# Designing a minibinder for an archaeal TerB family protein

The target is a TerB family tellurite resistance protein from Archaea.

Target sequence: MALQSSRGLYLFLRTLEVAVDDDVITEDEMAILNILSRCLDLPDGVIGSCWAVVRGSMASPITSEQEASWSGKRLGDATCYQSAIIAALDDEVITEEEMAMLDCLRKAMGIQTNEHAMVAEAVLHMINNAGEERHRDRFEAYLTSHPYR

Starting binder: SLEEEEEELDEIIKEVRKFKKRPLPEFRQTALAIEANAFMIKLYVERLDDDDIDPETLKDIEDEIDKLKDELKELKEEDRRARRRRRRRRRR

Every structure and effect described here comes from computational prediction, not measurement.

## Variant 1

With the binder swaps M40Y and K67H, predicted binding improves on the starting design. Binder Met40 lies against target Ala78, Thr79, Gln82, Met118, Val119 and Ala122. Tyrosine gives up Gln82 and Ala122 but reaches Leu75, and its broad ring plausibly suits this largely nonpolar patch. Binder position 67 makes no steady contact either way, so Tyr40 is the likelier cause. This variant becomes the reference, the design to beat.

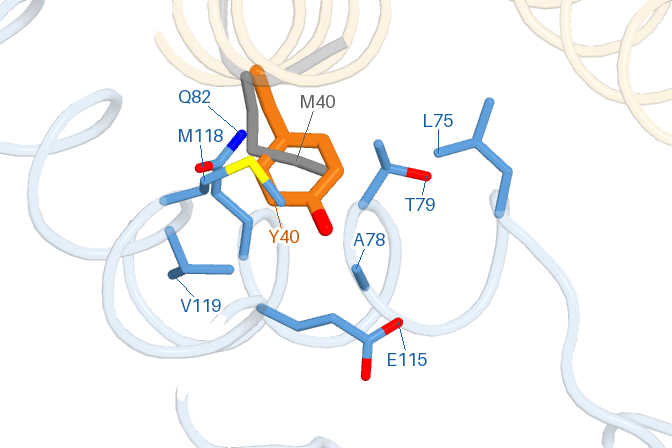
M40Y near target Leu75, Thr79, Met118 and Val119, with the old side chain gray, the new one orange and target residues blue. In every panel, a dashed line is a polar contact in that particular model; the discussion ignores those that don't recur across predictions.

## Variant 2

Combining E35M, A36V and F39Y is predicted to reduce affinity. Binder positions 35 and 39 keep their partners, while Val36 adds target Ala122 and Val123 to alanine's Gln82 and Met126. Branched valine may crowd this spot, and binder Arg17 loses its hydrogen bond to target His125. The reference stands.

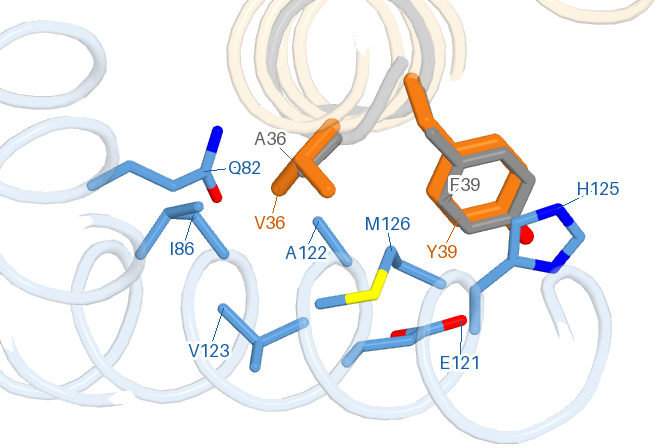
A36V and F39Y beside target Gln82, Ala122, His125 and Met126.

## Variant 3

In the model, L32Q, N37P and D60S appear to compromise binding severely, and no reliable complex emerges. In the reference, binder Leu32 touches target Met126, Asn37 hydrogen-bonds to target Gln82 and Ser83, and Asp60 bonds to the target backbone at Leu75. Proline is a natural suspect, since it lacks asparagine's amide and disrupts helices.

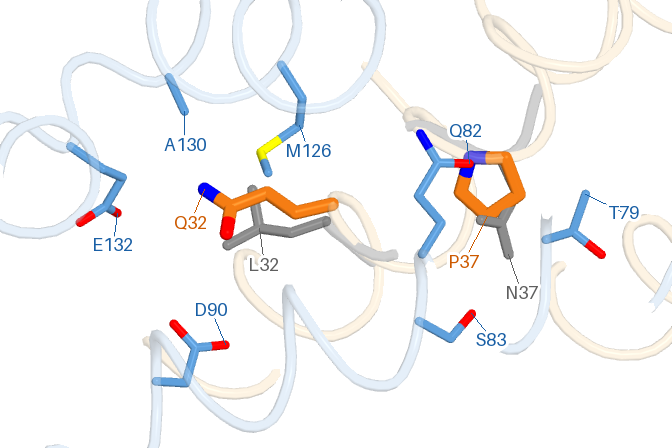
L32Q and N37P near target Gln82, Ser83 and Met126.

## Variant 4

The K20M, R28Y and L32D variant is expected to bind about as well as the reference, which stays. Binder position 20 leaves target Ala130, and position 28 loses its salt bridge to target Glu132. Binder Asp32 still touches target Met126, despite a like charge nearby on Glu132. This edge of the interface seems forgiving.

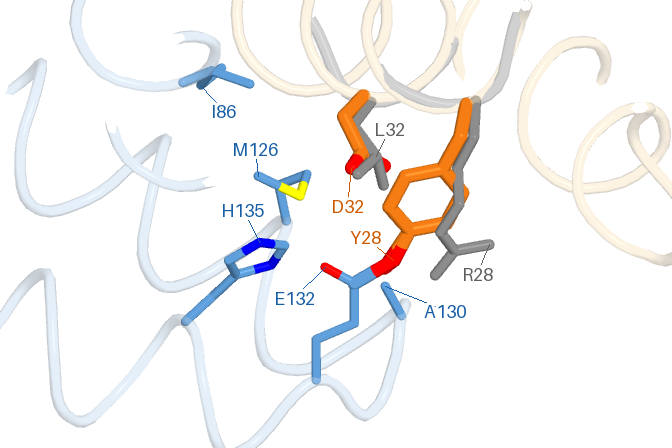
L32D and R28Y near target Met126, Ala130 and Glu132.

## Variant 5

When R17A, F39Y and Y40K are applied, predicted binding weakens sharply, leaving no trustworthy pose. Alanine cannot make binder Arg17's hydrogen bond to target His125, and Tyr39 adds a hydroxyl where phenylalanine met target Ala122 and His125. Lys40 would bring a charge to the nonpolar patch around target Met118 and Val119, probably the costliest change.

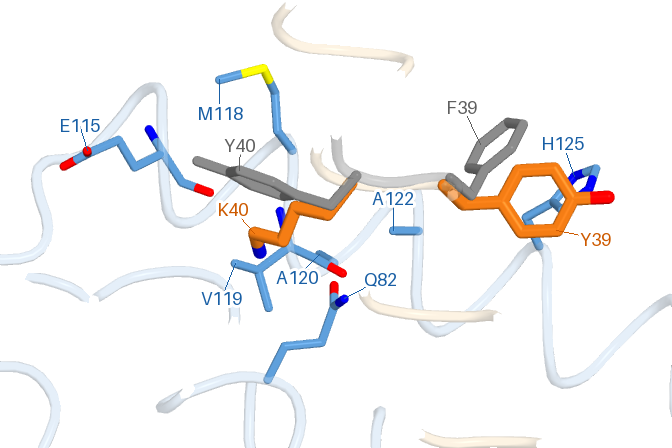
Y40K and F39Y, laid onto the earlier design's pose, near target Met118, Val119, Ala122 and His125.

## Variant 6

With A36T, L43R and E64W, predicted binding falls far below the reference, and the binder cannot be placed with confidence. All three swaps enlarge contact residues: binder Ala36 against target Gln82 and Met126, Leu43 against target Met118 and Glu121, and Glu64 against target Leu75 and Gly76. Crowding is plausible at any of them.

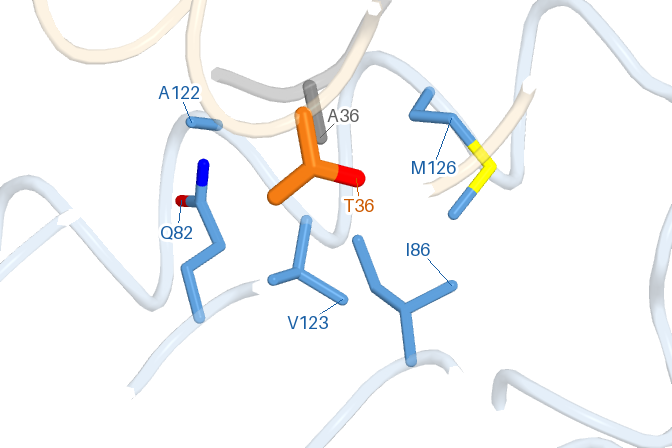
A36T, laid onto the earlier design's pose, near target Gln82 and Met126.

## Variant 7

The pair Y40D and I41L is predicted to reduce affinity greatly, with no dependable complex. Leucine is a conservative replacement for binder Ile41, which touches target Leu75. Aspartate, however, trades the ring at position 40 for a short, charged group that is costly to bury. Together with variant 5, this suggests the patch disfavors either charge.

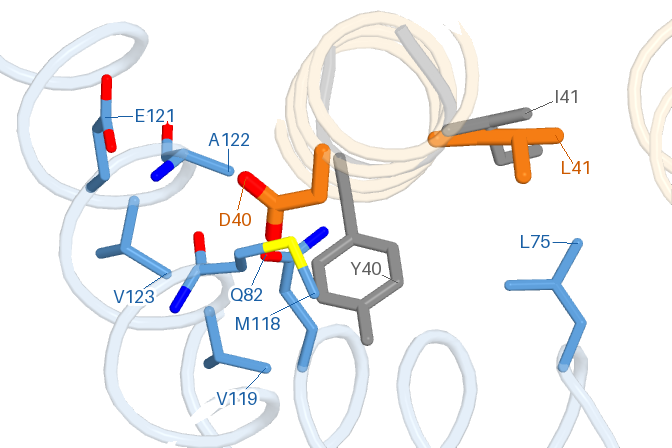
Y40D and I41L, laid onto the earlier design's pose, near target Leu75, Met118 and Val119.

## Variant 8

N37V, Y44S and R47F appear to damage predicted binding heavily, and the pose is uncertain. Valine cannot make binder Asn37's side-chain hydrogen bonds, serine offers target Leu75 much less surface than Tyr44 does, and phenylalanine cannot replace Arg47's salt bridge to target Glu121. These losses cannot be separated.

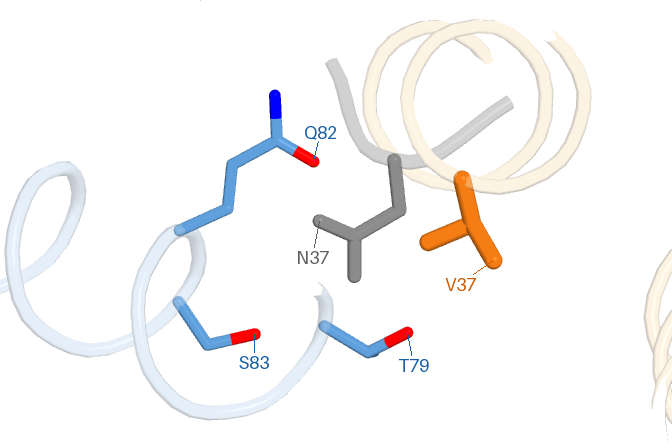
N37V beside target Thr79, Gln82 and Ser83.

## Variant 9

The Q29T, F39L and E56D variant is expected to bind better. Binder Gln29 hydrogen-bonds to the target backbone at Ile86, whereas the shorter threonine bonds to target Asp90 and lies against Ile86 and Ala87. Binder Leu39 keeps target Ala122 and His125 and adds Met126, a good nonpolar partner. Position 56 makes no steady contact.

Nearby, binder Arg28 gains a salt bridge to target Asp90, and Arg17 moves its hydrogen bond from target His125 to Asn129. The gain may be shared, and all three swaps enter the reference.

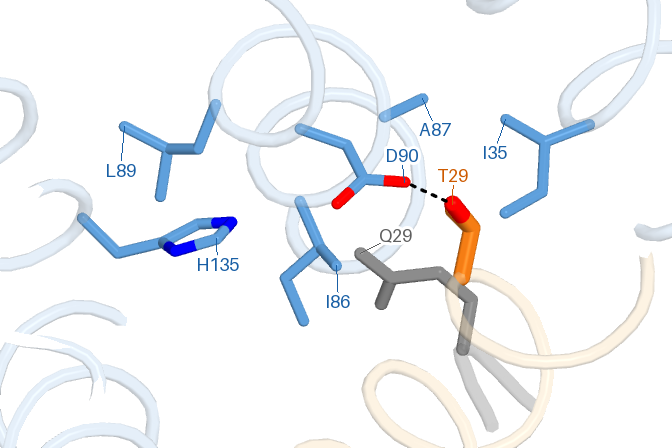
Q29T beside target Ile86, Ala87 and Asp90.

## Variant 10

With T29R and N37Y, binding should weaken greatly, according to the model. Binder Arg29 forms a salt bridge with target Asp90 but loses threonine's contacts with Ile86 and Ala87. Binder Tyr37 still touches target Thr79, yet asparagine's hydrogen bonds to Thr79, Gln82 and Ser83 all vanish. A salt bridge seems poor compensation for that close fit.

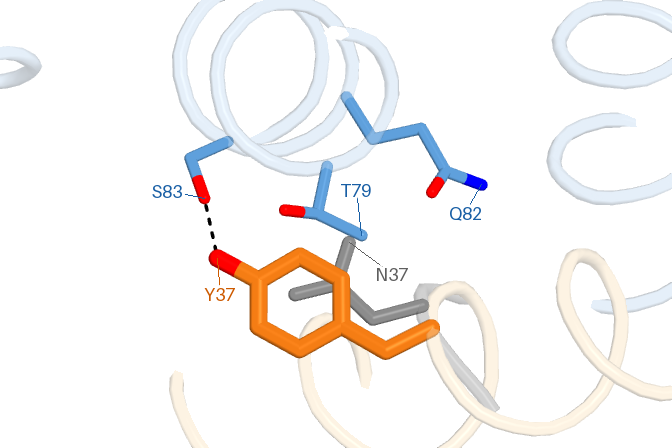
N37Y beside target Thr79, Gln82 and Ser83.

## Variant 11

N37G with Y44K leaves predicted binding far below the reference. Binder Gly37 retains only a backbone hydrogen bond to target Gln82. Binder Lys44 grazes target Met118 instead of covering Leu75 as tyrosine does, and the binder shifts. Every replacement of Asn37 so far accompanies a large loss, suggesting its amide anchors the helix, although none is tested alone.

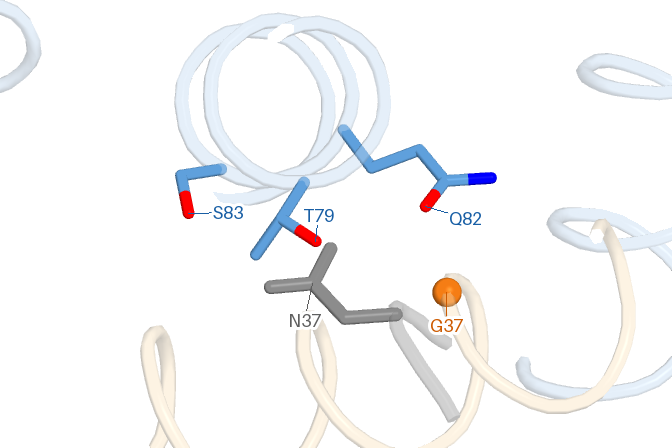
N37G beside target Thr79, Gln82 and Ser83.

## Variant 12

Together, R28A and E35R are predicted to lower affinity steeply. Binder Ala28 loses arginine's salt bridges to target Asp90 and Glu132. Binder position 35 still touches target Met126 but reverses its charge, and Arg17 leaves target Asn129. Since variant 4 tolerates losing Arg28, either the newer Asp90 bridge matters or Arg35 is unwelcome.

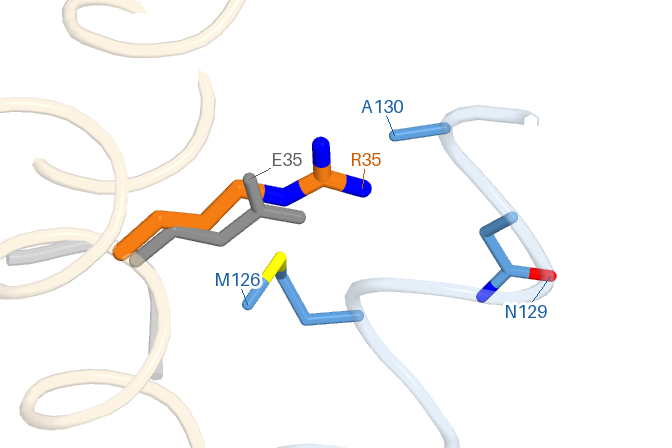
E35R near target Met126, Asn129 and Ala130.

## Variant 13

R17Q and E35Q appear neutral in the prediction, so the reference stays. Binder Gln17 loses arginine's hydrogen bond to target Asn129 and only brushes it, while Gln35 keeps glutamate's contact with target Met126. Neither that bond nor a negative charge at position 35 seems essential.

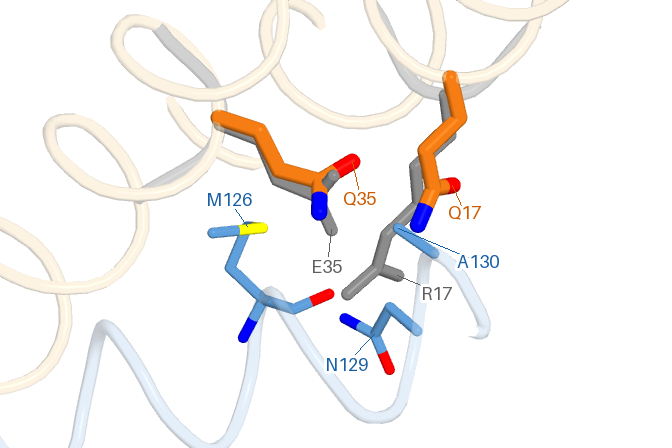
E35Q and R17Q near target Met126 and Asn129.

## Variant 14

The L43I, E71Q and E74R variant is expected to bind more tightly. Binder Ile43 keeps leucine's partners, target Met118, Glu121 and Ala122. Binder Gln71 trades a salt bridge with target Arg38 for a hydrogen bond to its backbone. Position 74, previously without steady contact, now forms a salt bridge with target Asp44 and touches Arg38 despite their like charges.

Binder His67 also reaches target Cys39 and Asp41, and Glu35 bonds to target Asn129. Wider contact by the binder's third helix may explain the gain. All three swaps join the reference.

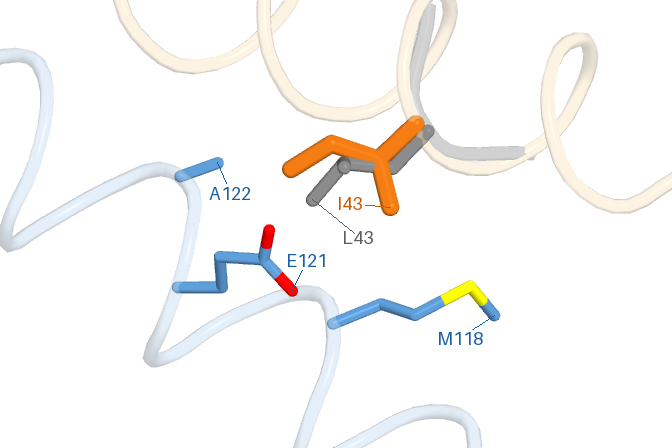
L43I against target Met118, Glu121 and Ala122.

## Variant 15

When A33Q, A36V and I61R are applied, predicted binding drops sharply. Binder Ala33 touches target Ser83, Ala36 touches target Gln82 and Met126, and Ile61 skims target Leu75. None of the replacements holds a steady contact, and binder Thr29 loses its partners too. Larger side chains at 33 and 36 may keep the helix from seating.

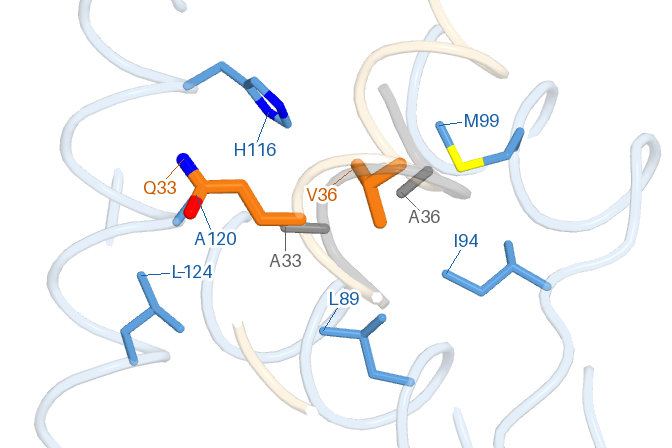
A36V and A33Q, with the old binder laid onto the new pose, near target Leu89, Ile94, Met99 and Leu124.

## Variant 16

With E35A, A36L and E78N, predicted binding is much weaker than in the reference. Binder Ala35 loses target Met126 and Asn129, and Asn78 loses glutamate's salt bridge to target Arg38. Binder Leu36 reaches target Ile86, but Thr29 loses that contact. Crowding at position 36 again fits, though the other losses could contribute.

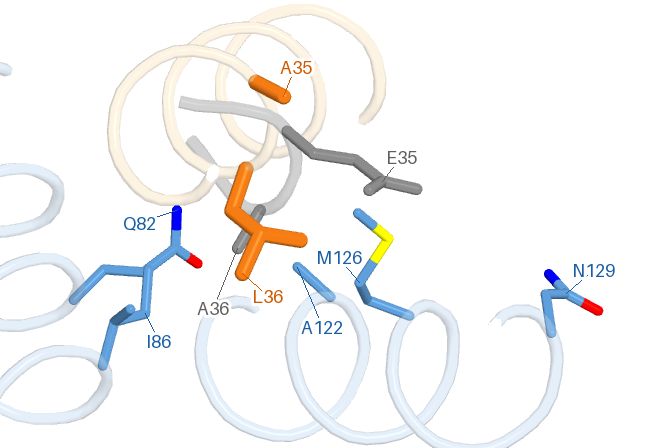
A36L and E35A near target Gln82, Ile86, Met126 and Asn129.

## Variant 17

The set K20L, D51E and R89S is predicted to be roughly neutral for affinity and is not carried forward. Binder Lys20 only grazes target Ala130, and none of the three new residues makes steady contact. There is apparently little here to gain or lose.

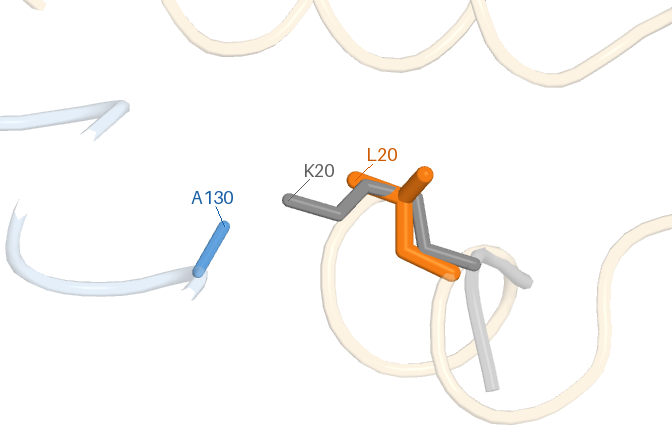
K20L near target Ala130.

## Variant 18

L32V, R47K and E64Y appear to impair predicted binding severely. Binder Val32 keeps target Met126 and adds Ile86. Binder Tyr64 preserves glutamate's hydrogen bond to target Thr79 but leaves Leu75. Binder Lys47 still touches target Met118, yet loses the salt bridge to Glu121, perhaps because lysine's reach is shorter. Keeping a charge does not guarantee keeping its partner, though the size of the drop is not fully explained.

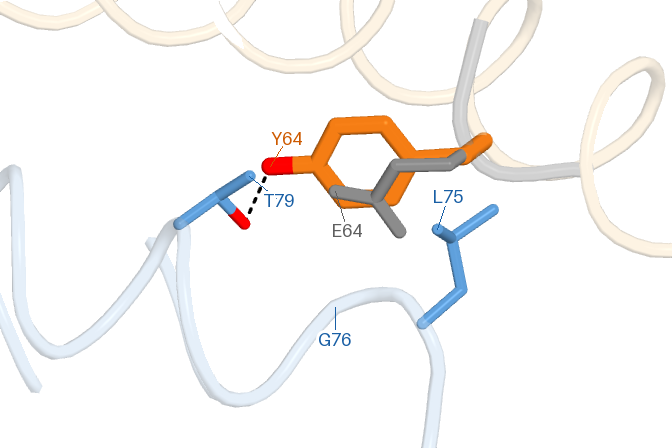
E64Y beside target Leu75, Gly76 and Thr79.

## What the predictions favor

The best design is variant 14, carrying Q29T, F39L, M40Y, L43I, E56D, K67H, E71Q and E74R. Its modelled interface is confident, and its predicted binding far exceeds that of the start.

Final binder: SLEEEEEELDEIIKEVRKFKKRPLPEFRTTALAIEANALYIKIYVERLDDDDIDPDTLKDIEDEIDHLKDQLKRLKEEDRRARRRRRRRRRR

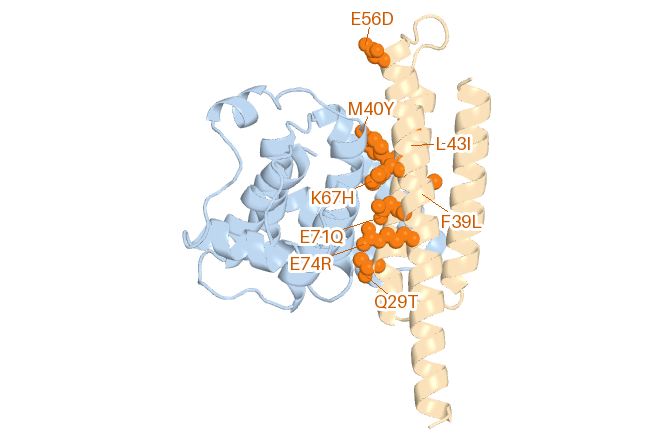
The final complex, with the target pale blue, the binder pale orange and side chains that differ from the start as orange spheres.

Because the swaps come in groups, each positional preference is an inference. The binder's second helix carries most of the interface. The predictions favor tyrosine at 40 against target Leu75, Met118 and Val119, flanked by aliphatic residues at 39 and 43 and by Tyr44. They favor asparagine at 37 for target Thr79, Gln82 and Ser83, small alanines at 33 and 36, threonine at 29 for target Asp90, and arginine at 47 for target Glu121.

On the third helix, they favor keeping Asp60 and Glu64 near target Leu75, with polar and charged residues at 67, 71, 74 and 78 facing target Arg38, Asp41 and Asp44. Binder positions 17 and 20 seem tolerant. The changes to avoid are charge at 40, added bulk at 36, and any replacement of Asn37 that sacrifices its hydrogen bonds.